# Mutating a nanobody against a bacterial CBM25 protein

The target is a bacterial protein containing a family 25 carbohydrate binding module (CBM25), and the sequence shown may be just one domain of it. The site lies mostly on beta strands, with some loop residues, and mixes histidines, tryptophans and glycines with polar and aliphatic side chains.

Target sequence: MATVSFSSDWSHQQNGDIRSGERMRIEYATERLPHHRAERYGQRAWSILVHLRFHPSLQGGTGDVSSGACEVDVPANTSQIELWFHNTDHTGGSSWDSRYGQNYWLDVKTAG

Starting nanobody (VHH): EVQLVESGGGLVQAGGSLRLSCVASGITIKQYVLAWYRQPPGNERDWVATIIFSKTYYADSVKGRFTVSRDNAKNTLYLQMNSLEPEDTATYYCWDYHERIWGQGTLVTVSS

Predicted starting complex, target first:
Amino acid sequence: MATVSFSSDWSHQQNGDIRSGERMRIEYATERLPHHRAERYGQRAWSILVHLRFHPSLQGGTGDVSSGACEVDVPANTSQIELWFHNTDHTGGSSWDSRYGQNYWLDVKTAG
Amino acid sequence: EVQLVESGGGLVQAGGSLRLSCVASGITIKQYVLAWYRQPPGNERDWVATIIFSKTYYADSVKGRFTVSRDNAKNTLYLQMNSLEPEDTATYYCWDYHERIWGQGTLVTVSS
């Protein structure tokens, strides 16, 4: 399974080829988005989410990386993935990890 | 082109109810992170509610009175507003975290 890791030093690295029609793993250092943290009744009250746009179909996807990782399906008709992150303390405020709107772009190979 | 269009606003007496709709076009909103905001006359836009997957989150001022939901078959986000008060008077906007776009807004006026 291909993995893309977004590290605390603001770099990201890919291990393995991302292939259409397969799953991939996204690892995310949560300190990249350190704000909008809350605790309610002794429990974590914040989330960090990855948003994906699959090209050329323009299908969307969402994953929860609050624990540091998630897995997502890559649709079969995909040649590139556009992705970005945001956080929330569930009260409306958010910060974004999107390279100033340029987002992150990953190449996808055909299966098989 | 991607658009969000709100509707269902109007004049309602205090204690009444309204259901707002936000119809998306150019995208399929299944699994998107979506929210409602409102802008009272002469004030800043305030967060009202968010839906993340199957989980919903509410501002303290509306909790227990408002319910956010979505209908994937109709590609529509809803806000059910009960027990309305004059302080709920505002233009209500839907927000799409995935496409990072606002709707045009729908005006709700709650009379005493």

All structures here are models, and every effect on binding is an estimate that no experiment has checked. Residues are numbered sequentially along each chain, not by an antibody scheme.

The binder meets the target through its three complementarity-determining regions (CDRs) and framework residue Trp47. Each design adds one mutation to the current lead, the best binder so far, which at first is the starting nanobody.

## Design 1: R100I

Problem. The binder's Arg100, in CDR3, rests against the target's Trp84 and Trp96. What happens when it becomes isoleucine?

Solution. Predicted affinity falls sharply, and the model finds no reliable binding pose. Tryptophan rings offer broad surfaces that suit long or flat partners. Isoleucine is hydrophobic but probably too short and branched to lie against them. Arg100 stays.

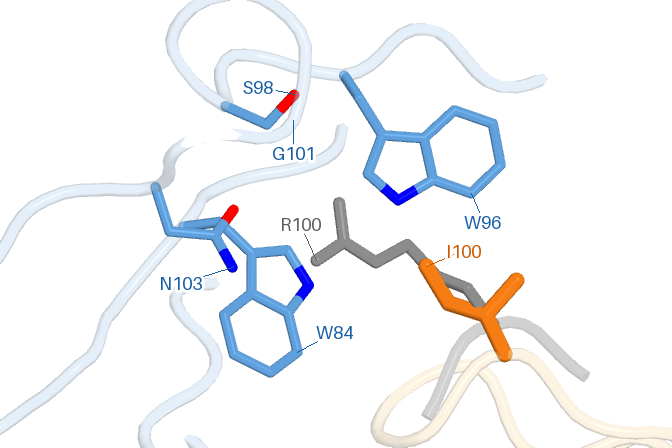
R100I near the target's Trp84 and Trp96, with the old side chain in gray, the new one in orange and target residues in blue. In every panel, a dashed line is a polar contact in that particular model; the text counts only contacts that most of the models share.

## Design 2: Y97N

Problem. Tyr97 in CDR3 packs against the target's His86 and Trp96. How does the smaller, polar asparagine compare?

Solution. This design is far less likely to bind, by the model, which cannot place it with confidence. A small amide presumably cannot cover the two target rings as tyrosine does. The current lead is unchanged.

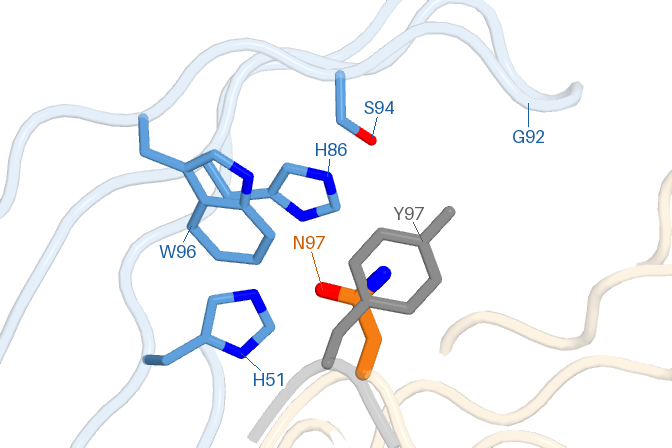
Y97N with the target's His86, Ser94 and Trp96.

## Design 3: I52T

Problem. The binder's Ile52, in CDR2, makes a hydrophobic contact with the target's Leu49. What does threonine do there?

Solution. The calculation strongly disfavors I52T and yields no dependable complex. Threonine keeps the branched shape but is shorter and carries a hydroxyl, probably a poor match for a leucine. Ile52 is kept.

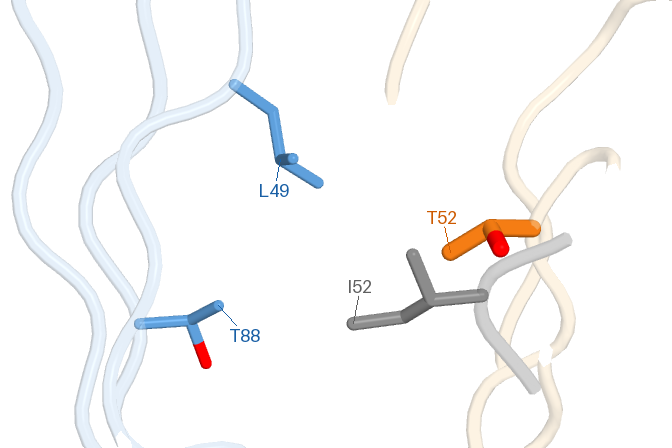
I52T beside the target's Leu49 and Thr88.

## Design 4: Y97L

Problem. Leucine replaces the binder's Tyr97, offering an aliphatic surface to the target's His86 and Trp96. How does predicted affinity respond?

Solution. It drops steeply, and the binder's position becomes uncertain. Hydrophobicity alone seems insufficient, perhaps because leucine lacks the reach and flat face of tyrosine. The mutation is dropped.

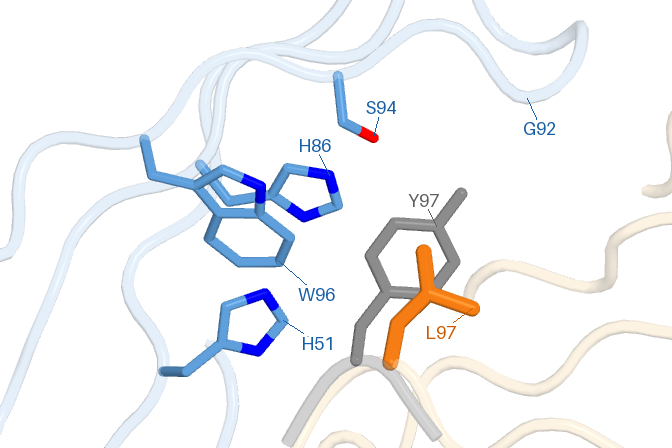
Y97L with the target's His86, Ser94 and Trp96.

## Design 5: H98G

Problem. His98 in CDR3 contacts the target's His51 and Trp84 and hydrogen-bonds to the target backbone at Leu52 and Gly61. What follows when glycine removes the side chain?

Solution. Predicted affinity is about the same. The backbone of Gly98 forms a hydrogen bond to the target's Trp84. In CDR1, Gln31 loses its backbone hydrogen bond to the target's Thr62, and Tyr32 comes away from the target's Gly60.

Since histidine can go at little computed cost, its contacts may barely repay the burial of a bulky polar ring. With no clear gain, the current lead stands.

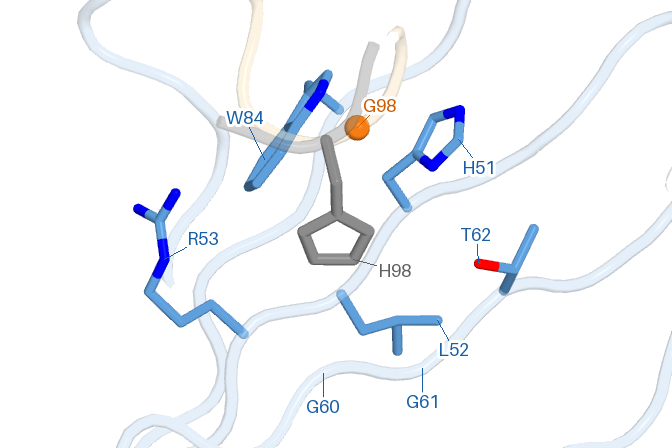
H98G amid the target's His51, Leu52, Gly61 and Trp84.

## Design 6: F53Y

Problem. Phe53 in CDR2 lies against the target's Thr62 and Gly63. What is the effect of adding a hydroxyl to make tyrosine?

Solution. The change is computed to be highly unfavorable, and no convincing pose emerges. Glycine lets a ring approach the target backbone closely, so the hydroxyl may lack room or a bonding partner. Phe53 remains.

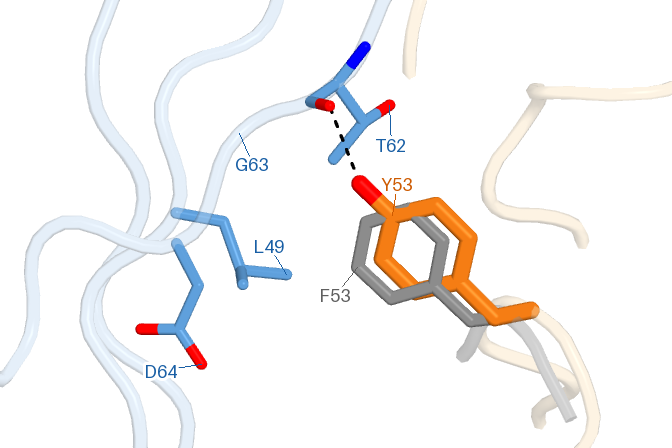
F53Y next to the target's Thr62, Gly63 and Asp64.

## Design 7: Y57R

Problem. The binder's Tyr57, in CDR2, leans on the target's loop residue His90. How does arginine fare in its place?

Solution. The design is less likely to bind, by the model, and has no well-defined pose. A flexible, charged chain may be a poorer partner for histidine than tyrosine is, though no modeled contacts confirm this. Tyr57 stays.

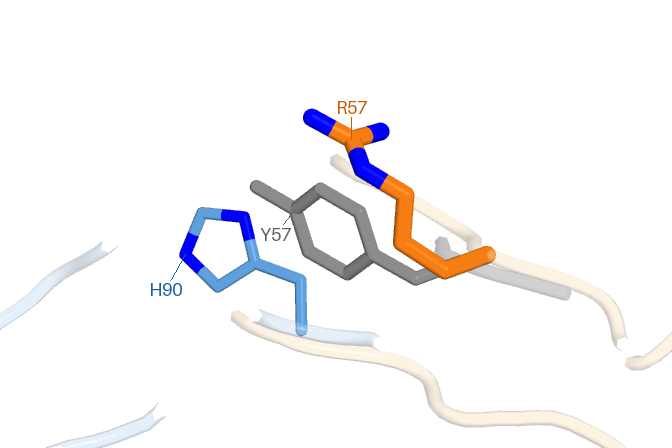
Y57R and the target's His90.

## Design 8: Y97T

Problem. Threonine takes the place of the binder's Tyr97, which spans the target's His86 and Trp96. What does the calculation make of it?

Solution. It disfavors the mutation, which is not kept. Thr97 still touches His86 but no longer reaches Trp96, and the binder's Val33 loses contact with the target's Leu49. This supports the idea that tyrosine's length matters. The contacts do not explain why threonine costs less than asparagine or leucine.

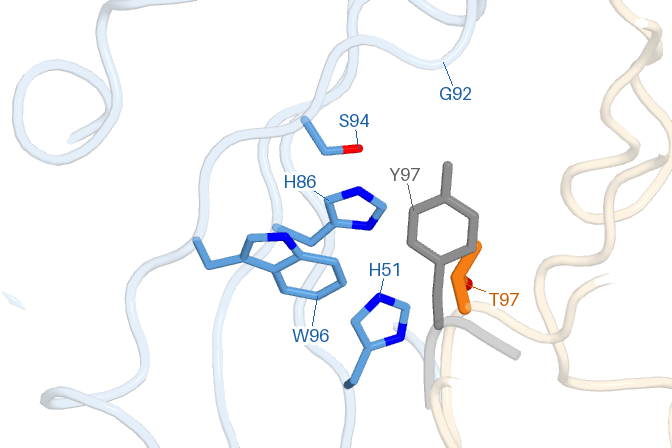
Y97T with the target's His51, His86 and Trp96.

## Design 9: I52P

Problem. The binder's Ile52, which touches the target's Leu49, becomes proline. What does this compact, nonpolar ring do to the prediction?

Solution. Predicted affinity falls a long way, leaving no trustworthy pose. Proline reaches less far, restricts the backbone and lacks an amide hydrogen, so it may both weaken the Leu49 contact and distort CDR2. The current lead keeps isoleucine.

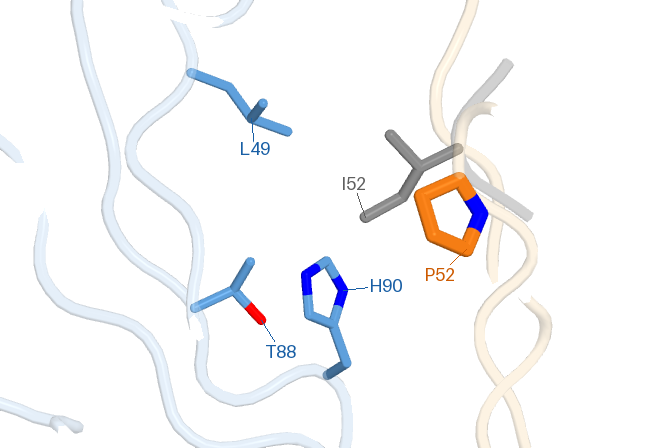
I52P near the target's Leu49, Thr88 and His90.

## Design 10: H98L

Problem. The binder's His98 combines packing against the target's His51 and Trp84 with hydrogen bonds to the target backbone. How does leucine compare?

Solution. H98L is computed to be unfavorable, and the model does not settle on a complex. Leucine brings bulk among polar groups without being able to bond to them. That would explain why it fares worse than glycine, which simply leaves the space open. His98 is retained.

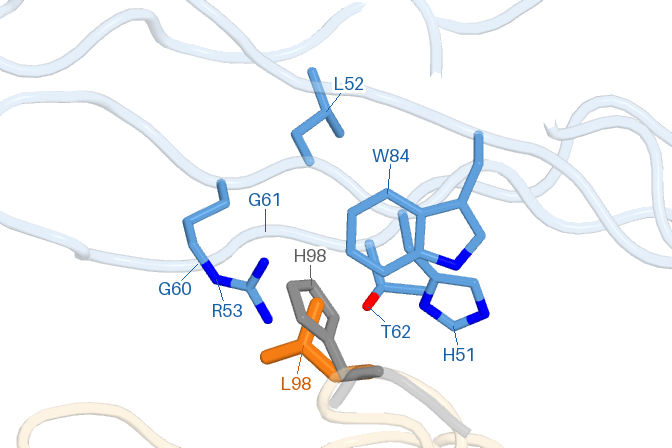
H98L amid the target's His51, Gly61, Thr62 and Trp84.

## Design 11: I52K

Problem. Lysine replaces the binder's Ile52 opposite the target's Leu49. What comes of a longer, charged side chain?

Solution. The design is much less likely to bind, by the model, and cannot be positioned reliably. Lysine probably brings a charge into a nonpolar contact. Together with threonine and proline, it suggests that both isoleucine's shape and its hydrophobicity count. The current lead holds.

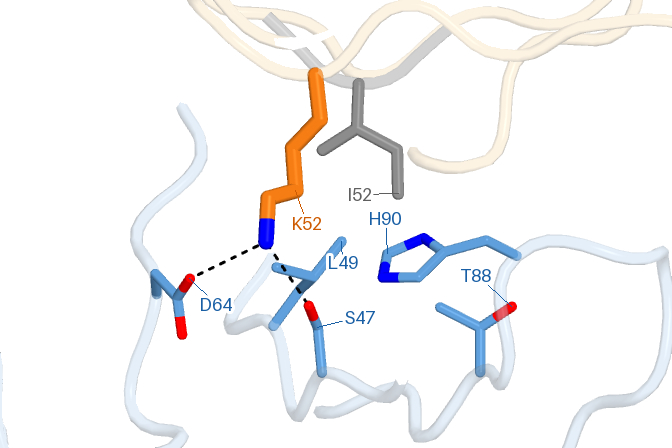
I52K with the target's Leu49, Asp64 and Thr88.

## Design 12: Y32K

Problem. Tyr32 in CDR1 sits on the target's Gly60. What happens with lysine there?

Solution. The calculation heavily disfavors Y32K and offers no credible pose. Glycine exposes a flat stretch of backbone, which a ring can probably cover better than a mobile, charged chain. Tyr32 is kept.

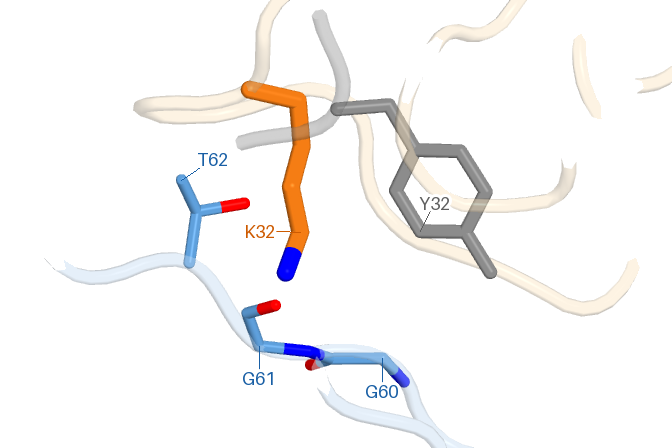
Y32K beside the target's Gly60, Gly61 and Thr62.

## Design 13: Y97H

Problem. Histidine puts a smaller aromatic ring where the binder's Tyr97 meets the target's His86 and Trp96. Does predicted affinity change?

Solution. It falls, though less than with asparagine or leucine, and the pose is uncertain. Histidine is shorter and more polar than tyrosine and may not span both target rings. Tyr97 remains in the current lead.

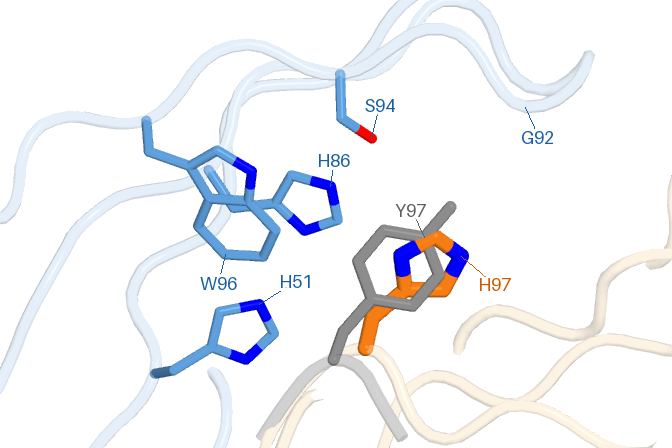
Y97H with the target's His51, His86 and Trp96.

## Design 14: E99R

Problem. Glu99 in CDR3 forms a salt bridge with the target's Arg53. What does reversing its charge do?

Solution. The mutation is computed to be very unfavorable, with no reliable complex. The likely cause is that an attraction gives way to repulsion between two arginines. Glu99 stays.

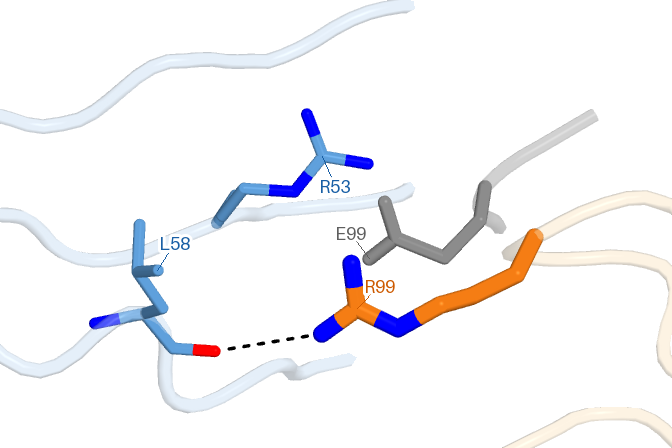
E99R near the target's Arg53 and Leu58.

## Design 15: H98N

Problem. Asparagine replaces the binder's His98, which touches the target's His51 and Trp84 and bonds to the backbone of Leu52 and Gly61. How does the amide fare?

Solution. Predicted affinity rises, and H98N joins the current lead. Asn98 hydrogen-bonds to the target's His51 and Thr62 and to the backbone of Gly61, while its own backbone bonds to the target's Arg53.

CDR1 gains contacts too. The backbone of Thr28 bonds to the target's Gln59, and Tyr32 bonds to both Gln59 and the backbone of Gly60. The binder's Val33 loses its contact with the target's Leu49.

A compact amide that both donates and accepts hydrogen bonds seems to suit this polar spot. Glycine has no side chain to bond with, leucine adds only bulk, and histidine may be slightly too large.

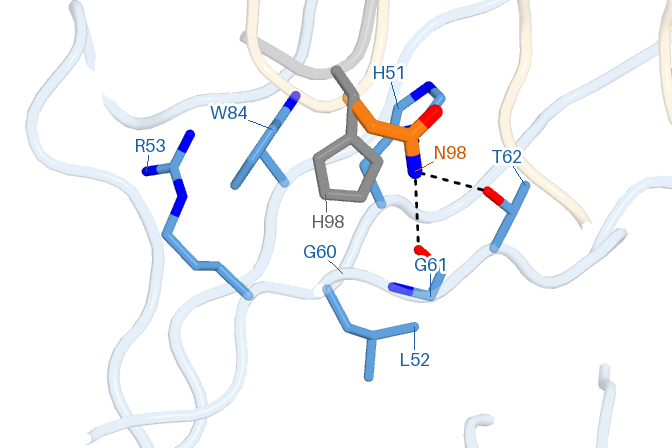
H98N amid the target's His51, Arg53, Gly61 and Thr62.

## Design 16: Y57F

Problem. In the current lead, now carrying Asn98, Tyr57 still packs against the target's His90. What happens when phenylalanine removes its hydroxyl?

Solution. The design is far less likely to bind, by the model, so Tyr57 is kept. Phe57 still touches His90, and the binder's Val33 and Arg100 regain contact with the target's Leu49 and Trp96, respectively. However, the binder's Thr28 and Tyr32 lose their hydrogen bonds to the target's Gln59, and Asn98 loses its backbone bond to the target's Arg53.

These distant changes suggest that the whole binder shifts. Why the hydroxyl should matter so much is not evident from the contacts.

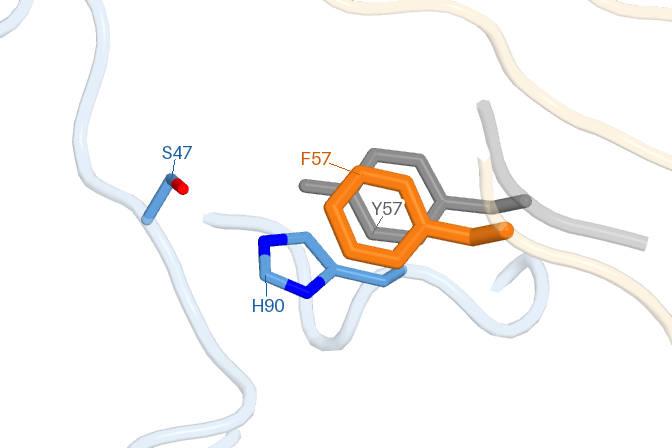
Y57F with the target's Ser47 and His90.

## Design 17: T28N

Problem. Thr28 in CDR1 bonds through its backbone to the target's Gln59. What does an asparagine side chain change?

Solution. T28N is disfavored by the calculation and is set aside. Asn28 makes no persistent contact with the target. The binder's Tyr32 also loses its bond to Gln59, and Phe53 slips off the target's Gly63. Threonine's branched side chain may help hold the loop where its backbone can bond.

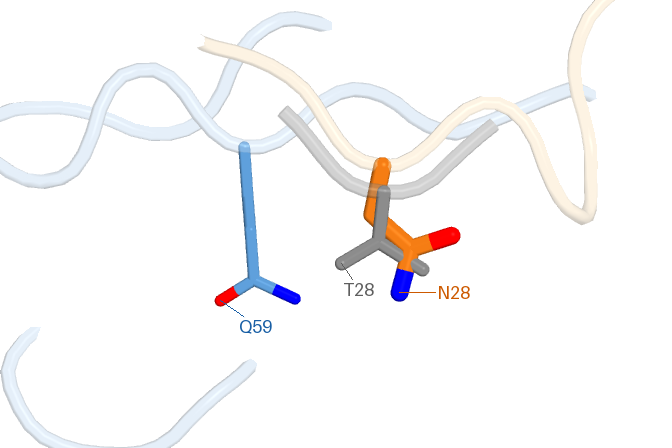
T28N and the target's Gln59.

## Design 18: T28D

Problem. Aspartate replaces the binder's Thr28, whose backbone bonds to the target's Gln59. How does a negative charge fare here?

Solution. Predicted affinity falls, and Thr28 stays. Asp28 has no lasting target contact, the binder's Tyr32 again releases Gln59, and Asn98 loses its backbone bond to the target's Arg53. Since neutral asparagine behaves similarly, the loss of threonine probably matters more than the charge.

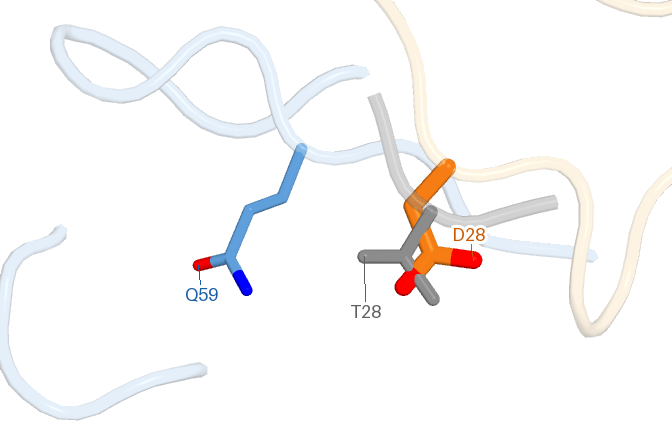
T28D and the target's Gln59.

## Design 19: R100W

Problem. In the current lead, the binder's Arg100 packs against the target's Trp84 and lies close to the like-charged Arg53 of the target. What does tryptophan do in its place?

Solution. The calculation favors R100W, and it is carried forward. Trp100 packs against the target's Trp96, and the positive charge near Arg53 is gone. Removing that charge is unlikely to be the whole explanation, since isoleucine also removes it and fares far worse, albeit in the starting nanobody. The broad aromatic face probably matters too.

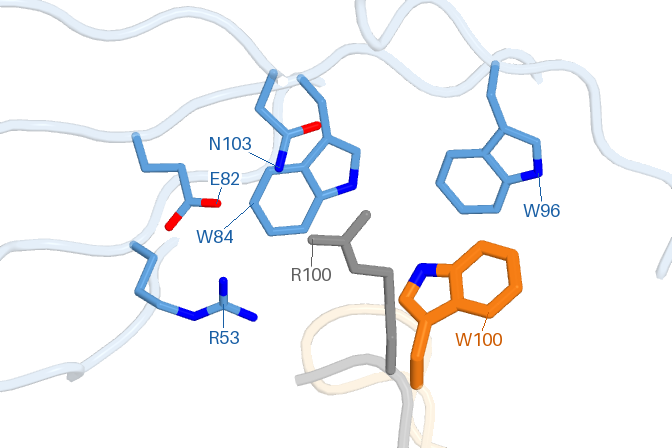
R100W with the target's Arg53, Trp84 and Trp96.

## The final design

The best design overall carries H98N and R100W, both in CDR3. By the model it is far more likely to bind than the starting nanobody, although confidence in its interface is only moderate.

Final sequence: EVQLVESGGGLVQAGGSLRLSCVASGITIKQYVLAWYRQPPGNERDWVATIIFSKTYYADSVKGRFTVSRDNAKNTLYLQMNSLEPEDTATYYCWDYNEWIWGQGTLVTVSS

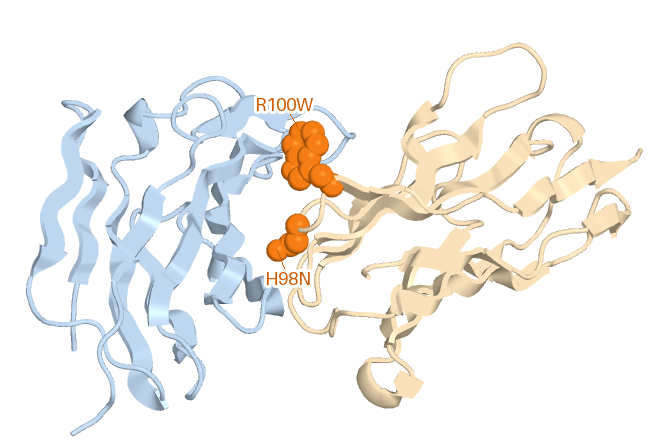
The final complex, with the target in pale blue, the binder in pale orange and the mutated side chains, Asn98 and Trp100, as orange spheres.

## What the predictions favor for this target

In CDR3, the predictions favor large aromatics on either side of a polar pair. The binder's Tyr97 covers the target's His86 and Trp96, and Trp100 also packs against Trp96. Between them, Asn98 supplies a small amide for the target's His51, Thr62 and Gly61 backbone, while Glu99 pairs with the target's Arg53. The calculation disfavors smaller residues at 97, leucine at 98, arginine at 99 and isoleucine at 100.

In CDR1 and CDR2, the model prefers the starting residues wherever alternatives are tried. The binder's Tyr32 and Phe53 lay rings on the target's glycine-rich strand from Gly60 to Gly63. Ile52 gives the target's Leu49 a branched hydrophobic partner, Tyr57 meets the target's His90, and Thr28 bonds through its backbone to the target's Gln59. The binder's Gln31, Val33 and Trp47 also contact the target, but no design tests them.

The predictions argue against lysine at binder positions 32 and 52, threonine or proline at 52, arginine at 57, and asparagine or aspartate at 28. Even conservative swaps call for caution, since adding a hydroxyl at 53 or removing one at 57 sharply lowers predicted affinity.